Engineer: A phenylalanine on one of the target's strands is ringed by binder side chains. The target is a bacterial protein of the polyketide cyclase / dehydrase and lipid transport family, with this sequence: MQVDVRTEIVIDRPPSTVAAYAADPANVPRWYANIHEVRWVSEPPLRTGSQLEFAAQFLGRRLVYTYEVTEYVPGSLLVMRTARGPFPMETSYTWEPTAAGTRMTLRNRGEPAGFSRVLAPVLESAVRRANRADLARLKAELEAE

The starting design is an 81-residue minibinder: SVLEELRELIRIMLDAAKKWVRENNVSREELEEFKEAAYLVLMNFYEAHKDEPDAVPPDEFARMAQAAYDRLRELWEEAQQ

Predicted starting complex, target first:
């Protein structure tokens, strides 16, 4: 069973503004509620092959994801894949112009292995809800500026 | 309510784990992988609901999550005997 979650939001700002803010690793903790730190493993600036460490703190544990950027088109597309975690996951962002600003999509894909596959439906539901909340926070941040 | 949703989520995960450990020879490594997947489910649930008026308080959430992990460990240990 595959995990594949797509979430989107319209932000009343130009795509270059939204993408620059959202793709900047320094800003990630400002809008992802459970990510408290992002650290460069590679060197700036962001490009294909960049590696970033995302750290979440939950239930007294530090959970660390190492992402590698597999595709980057500034202002338009960012794709990252995990190097470590319970199963491989791909996170992608797109930014498209609209009459009302920018349509931003956030997509998480992965194929849980072994028994973790039975958790896929509940994980999809939880990720979808969390992504909606995070995107709403991003929108509020950007539109307040 | 968010509390009822959390209880149901934990029940679903524990029921799946119970069936899994009874039907398979589950290694410690496989148990840890399941725990990490369950951790992600709980983390995303918390993130989605933490700002809702009926959100589960952080300390209560942590206690419920820890109890679920303890129960998972017990189920696995029982299956090893």
């Amino acid at each position: 069973m595959q995990v594949d979650v797509r979430t989107e939001i319209v932000i009343d700002r130009p795509p270059s503004t939204v993408a620059a803010y959202a793709a900047d690793p320094a800003n990630v903790p400002r809008w992802y509620a459970n990510i408290h730190e992002v650290r460069w493993v590679s060197e700036p600036p962001l490009r294909t092959g960049s590696q970033l460490e995302f750290a979440a703190q939950f239930l007294g544990r530090r959970l660390v994801y190492t992402y590698e950027v597999t595709e980057y088109v500034p202002g338009s597309l960012l794709v990252m894949r995990t190097a470590r975690g319970p199963f491989p996951m791909e996170t992608s962002y797109t930014w498209e112009p609209t009459a009302a600003g920018t349509r931003m999509t956030l997509r998480n894909r992965g194929e849980p292995a072994g028994f973790s596959r039975v958790l896929a439906p509940v994980l999809e539901s939880a990720v979808r809800r969390a992504n909606r909340a995070d995107l709403a926070r991003l929108k509020a941040e950007l539109e307040a500026e | 309510s968010v509390l009822e949703e959390l209880r149901e989520l934990i029940r679903i995960m524990l029921d799946a784990a119970k069936k899994w450990v009874r039907e398979n020879n589950v290694s410690r490594e496989e148990l840890e992988e399941f725990k990490e997947a369950a951790y992600l489910v709980l983390m995303n649930f918390y993130e989605a609901h933490k700002d809702e008026p009926d959100a589960v308080p952080p300390d209560e959430f942590a206690r419920m999550a820890q109890a679920a992990y303890d129960r998972l460990r017990e189920l696995w240990e029982e299956a090893q005997q």

How do they meet?

Analyst: The structures are models, so every effect on binding is a prediction too. That phenylalanine is F58, and the binder surrounds it with Y39, L42, M43 and Y46 from helix 2 and F61 from helix 3. Helix 2 also follows a helical stretch of the target, from nonpolar F115, L119 and V122 toward charged R129, with helix 1 alongside.

Engineer: Taking that design as the reference, what does Y to F at position 39 do?

Analyst: It is predicted to be tolerated, leaving the reference unchanged. Y39 hydrogen bonds to the backbone of target F58. Phenylalanine gives up that bond and the contact with L59 but still rests against F58, R61 and L63, which suggests the hydroxyl is dispensable.

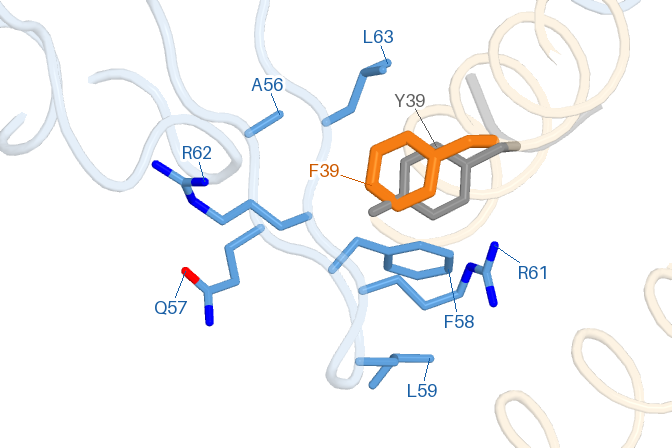
Y to F at position 39, with the old side chain gray, the new one orange, and target residues including F58, R61 and L63 blue. Only one of the repeated predictions is pictured each time, with dashes for its possible hydrogen bonds; the text counts only contacts that most of the models share.

Engineer: And V to M at position 41?

Analyst: That is predicted to be severely damaging. V41 sits against target V122 and L123, and with methionine the binder has no reliable modelled placement. The longer side chain may not fit between the helices.

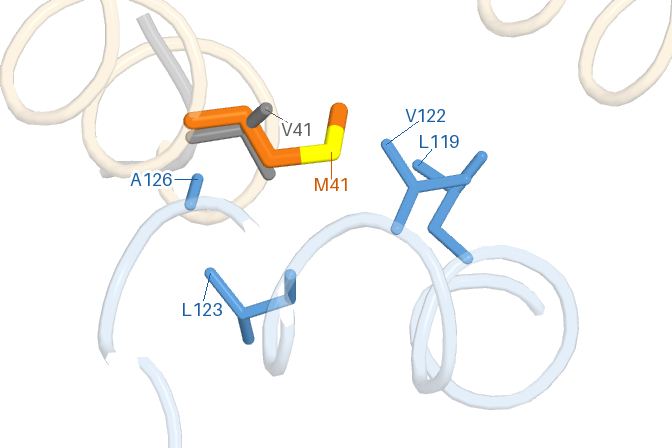
V to M at position 41, with target L119, V122, L123 and A126.

Engineer: What about L to P at position 42?

Analyst: This step is also predicted to be severely damaging. L42 leans on target F58, and the variant yields no trustworthy complex. Proline lacks a backbone amide hydrogen and probably distorts helix 2.

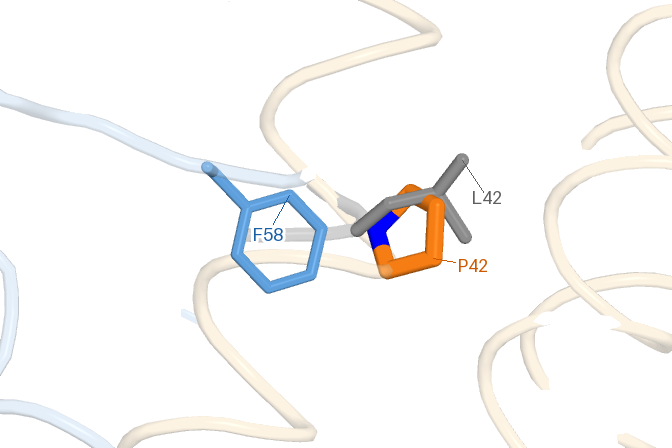
L to P at position 42, with target F58.

Engineer: How does M to S at position 43 fare?

Analyst: It is predicted to be damaging. M43 touches target N34 and F58, and its backbone hydrogen bonds to N34. Serine keeps only F58, apparently being too short to span both.

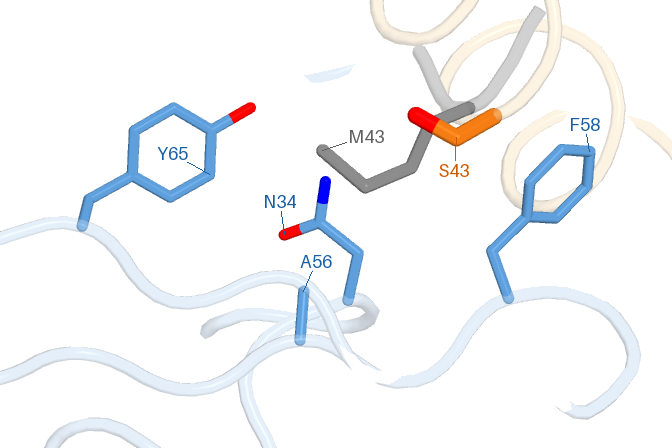
M to S at position 43, with target N34, A56, F58 and Y65.

Engineer: And Y to W at position 39?

Analyst: Tryptophan is predicted to be tolerated, with no real gain. It retains the bond to the backbone of target F58 and the packing against F58, R61 and L63, losing L59. This spot seems to accept aromatic rings of different sizes.

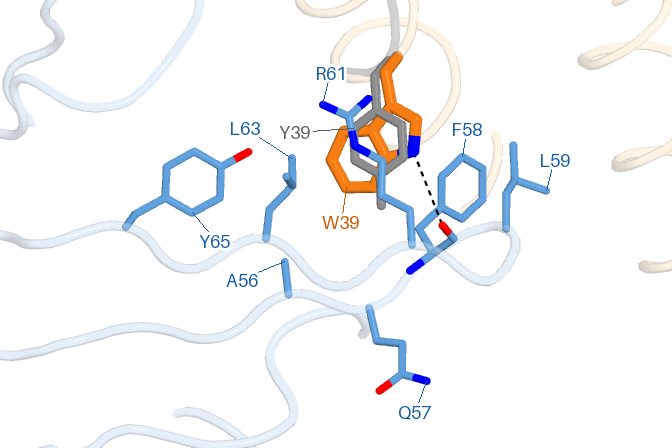
Y to W at position 39, with target residues including F58, L59, R61 and L63.

Engineer: What comes of F to L at position 34, earlier in helix 2?

Analyst: The substitution is predicted to be tolerated, and the reference stands. F34 reaches target F115 and L119, while leucine reaches only F115. Binder W20 picks up target G114 as binder L9 leaves V122, so the changes may balance out.

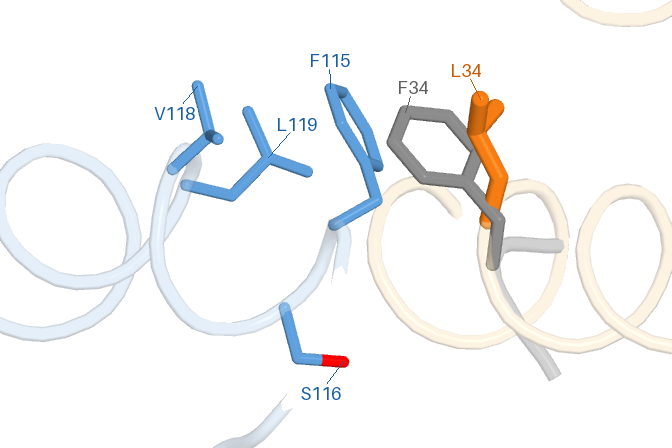
F to L at position 34, with target F115, S116, V118 and L119.

Engineer: What about A to Q at position 48, near the end of that helix?

Analyst: It is predicted to be damaging. A48 lies against target R129 and A130. Glutamine adds a hydrogen bond to the R129 backbone but loses A130. The salt bridge from binder E5 to R129 also goes, as do the contacts of binder L9 with V122 and N44 with V127. The extra bulk may push the helices apart.

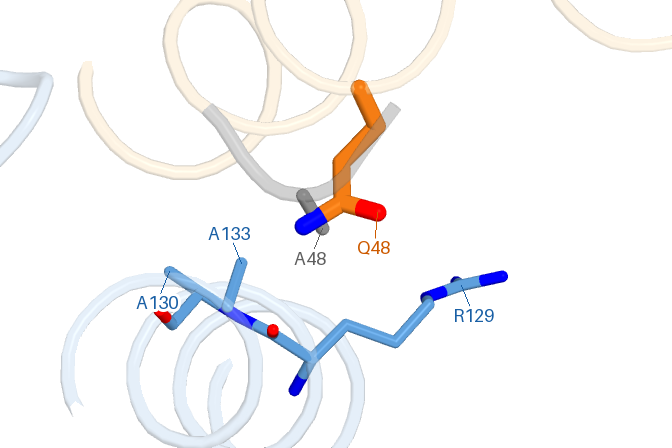
A to Q at position 48, with target R129, A130 and A133.

Engineer: And A to Y at position 37?

Analyst: That step is predicted to be damaging. A37 only grazes target P86, S116 and L119, yet tyrosine leaves the binder's placement uncertain. There is probably too little room for a ring.

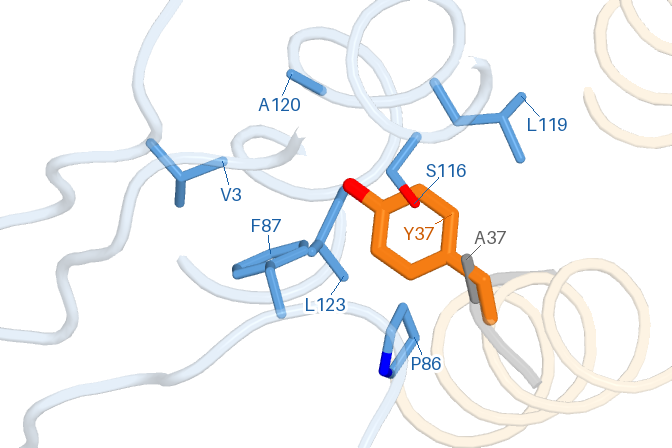
A to Y at position 37, with target residues including P86, S116 and L119.

Engineer: How about N to Q at position 44?

Analyst: The longer amide is predicted to be damaging. N44 nestles against target A126, V127 and A130. Glutamine loses A130, and binder E5 and H49 both let go of target R129, suggesting that one added methylene disturbs a close fit.

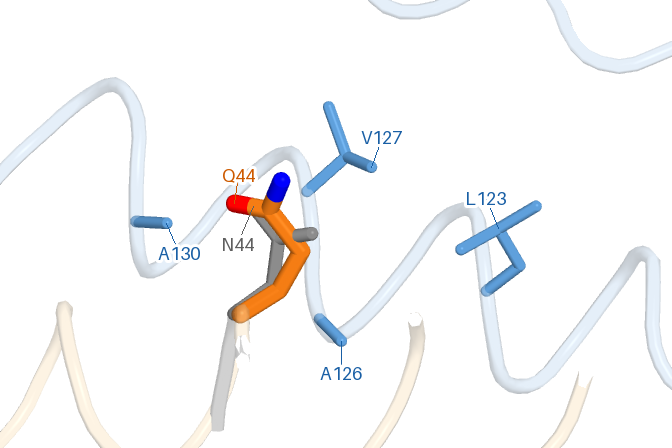
N to Q at position 44, with target L123, A126, V127 and A130.

Engineer: What does A to G at position 48 do?

Analyst: It is predicted to be strongly advantageous, and this variant becomes the reference. Where alanine presses on target R129 and A130, glycine merely brushes them and A133. No new interaction explains the gain. Given the glutamine result, a plausible inference is that less bulk lets the helices sit together more comfortably.

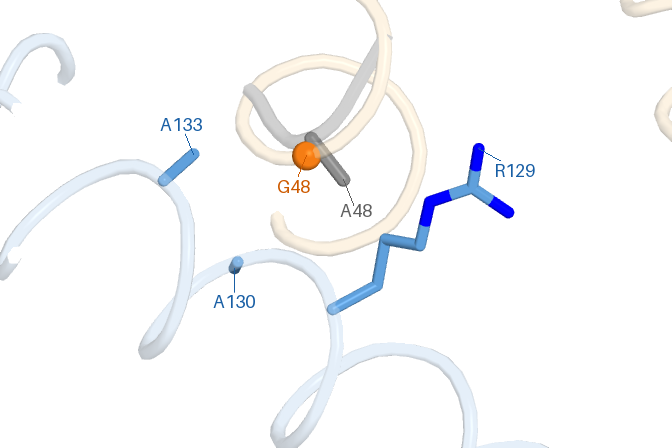
A to G at position 48, with target R129, A130 and A133.

Engineer: With G48 in place, what about Y to F at position 39?

Analyst: Again it is predicted to be tolerated, and Y39 stays. The hydrogen bond disappears while the ring keeps target F58, L59, R61 and L63, so packing appears to be this position's main contribution.

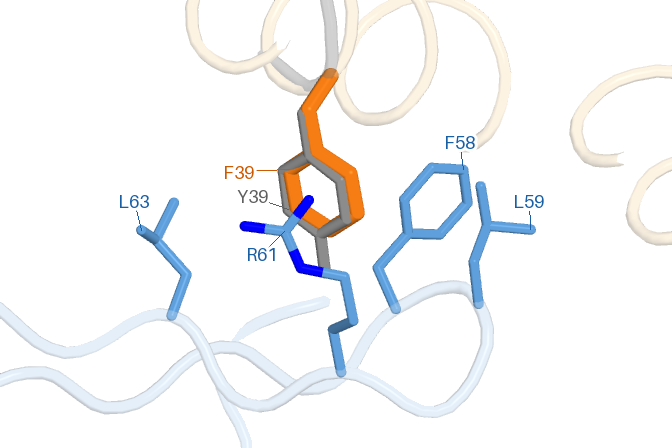
Y to F at position 39, with target F58, L59, R61 and L63.

Engineer: And V to M at position 41 on this reference?

Analyst: It is still predicted to be severely damaging. This time methionine meets target V122 and L123, as valine does, though the backbone of binder E33 loses its hydrogen bond to target S116. These contacts hardly explain so large an effect, but crowding remains possible.

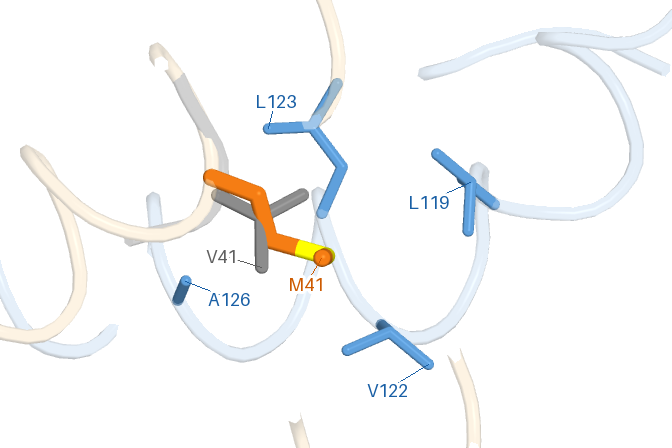
V to M at position 41, with target L119, V122, L123 and A126.

Engineer: In helix 1, how does W to M at position 20 fare?

Analyst: Methionine is predicted to be tolerated, and the reference keeps W20. Both side chains touch target F115, and binder N24, V26 and E30 now join in, perhaps compensating for the missing ring. The bond from binder E33 to S116 vanishes here too, so its loss alone is unlikely to explain the previous step.

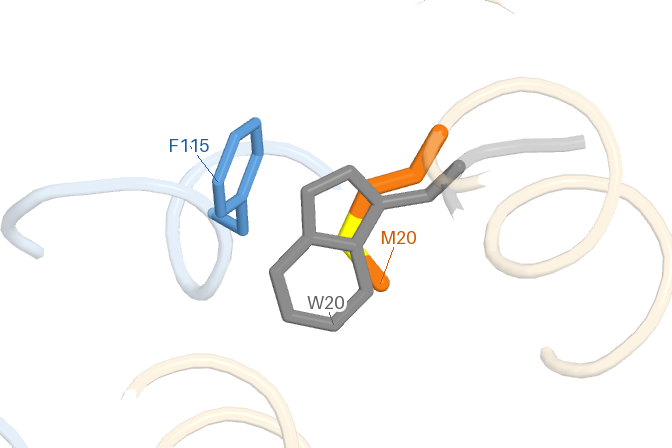
W to M at position 20, with target F115.

Engineer: What about N to D at position 44?

Analyst: That substitution is predicted to be severely damaging. Asparagine's fit against target A126, V127 and A130 gives way to a complex that cannot be modelled with confidence. Aspartate is about the same size, so the likely cost is burying a charge against nonpolar side chains.

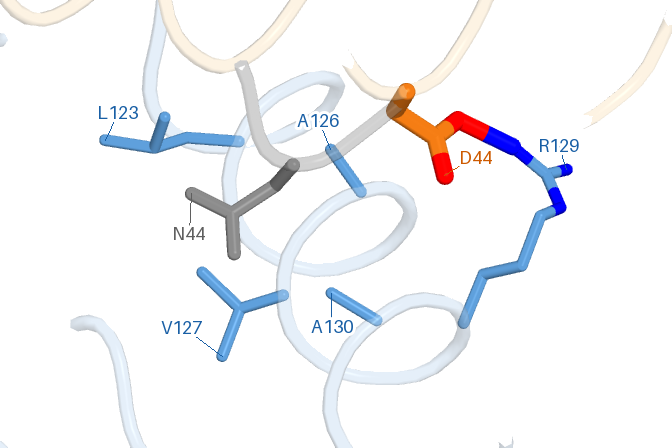
N to D at position 44, with target residues including A126, V127 and A130.

Engineer: And Y to V at position 46?

Analyst: Valine is predicted to be severely damaging. Y46 helps enclose target F58, and the variant has no dependable bound arrangement. Valine is shorter and less suited to a helix, and either property could contribute.

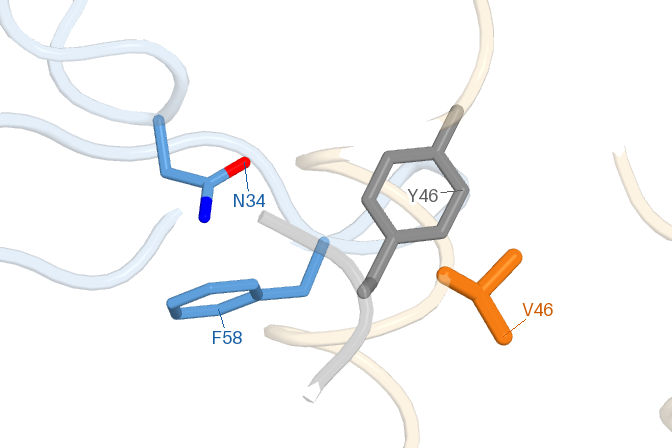
Y to V at position 46, with target N34 and F58.

Engineer: What comes of E to F at position 47?

Analyst: It is predicted to be advantageous, and F47 joins G48 in the reference. E47 hydrogen bonds to target N34 and the backbone of A33, but lies close to the target's negatively charged D134. Phenylalanine keeps touching A33 and N34 and reaches F58 in place of A130 and D134, while binder A16 gains target V118. Relieved repulsion and aromatic packing probably outweigh the lost hydrogen bonds, including the one from binder M43 to N34.

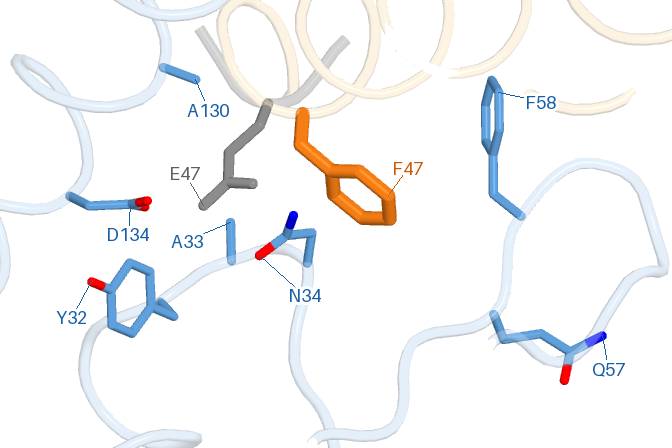
E to F at position 47, with target residues including A33, N34, F58 and D134.

Engineer: And F to V at position 34?

Analyst: This step is predicted to be advantageous and is carried forward. Valine keeps the contact with target F115. Binder A16 moves from target V118 to F115, binder A37 also meets F115, and W20 gains target G114. The compact side chain may let its neighbours close around F115. Leucine's neutral result comes from an earlier reference, so the two are not directly comparable.

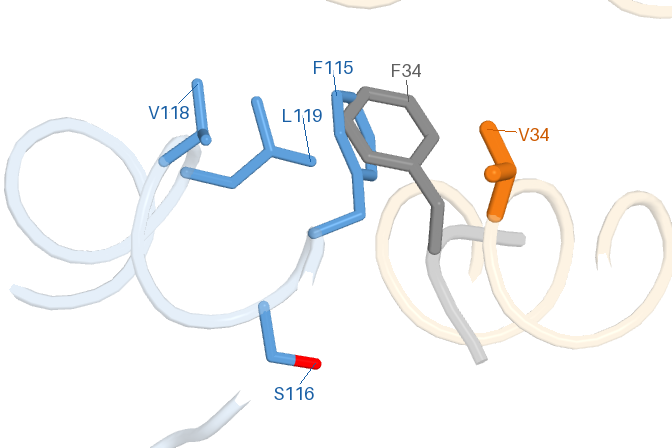
F to V at position 34, with target F115, S116, V118 and L119.

Engineer: Which design comes out best overall?

Analyst: The one carrying V34, F47 and G48, which has a confidently modelled interface and is predicted to be far better than the start: SVLEELRELIRIMLDAAKKWVRENNVSREELEEVKEAAYLVLMNFYFGHKDEPDAVPPDEFARMAQAAYDRLRELWEEAQQ

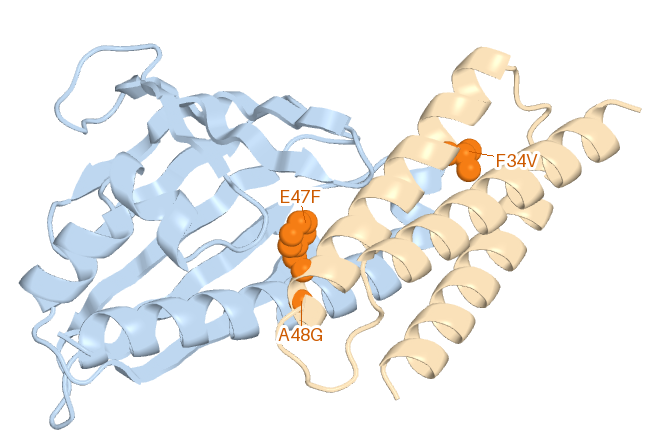
The final complex, with the target pale blue, the binder pale orange, and side chains that differ from the start as orange spheres.

Engineer: So what does this target want from a binder?

Analyst: The predictions favor an intact helix 2 that wraps target F58 in hydrophobic side chains. That means an aromatic ring at binder position 39, where Y, F and W all serve, along with L42, M43 and Y46. At position 47, phenylalanine is preferred to an acid near target D134.

Against the target's helices, they favor compact binder residues: V34, A37, V41, neutral N44 and especially G48. Position 20 can cover target F115 with either W or M. They disfavor added bulk at 37, 41, 44 or 48, a negative charge at 44, proline at 42, and short replacements such as serine at 43 or valine at 46.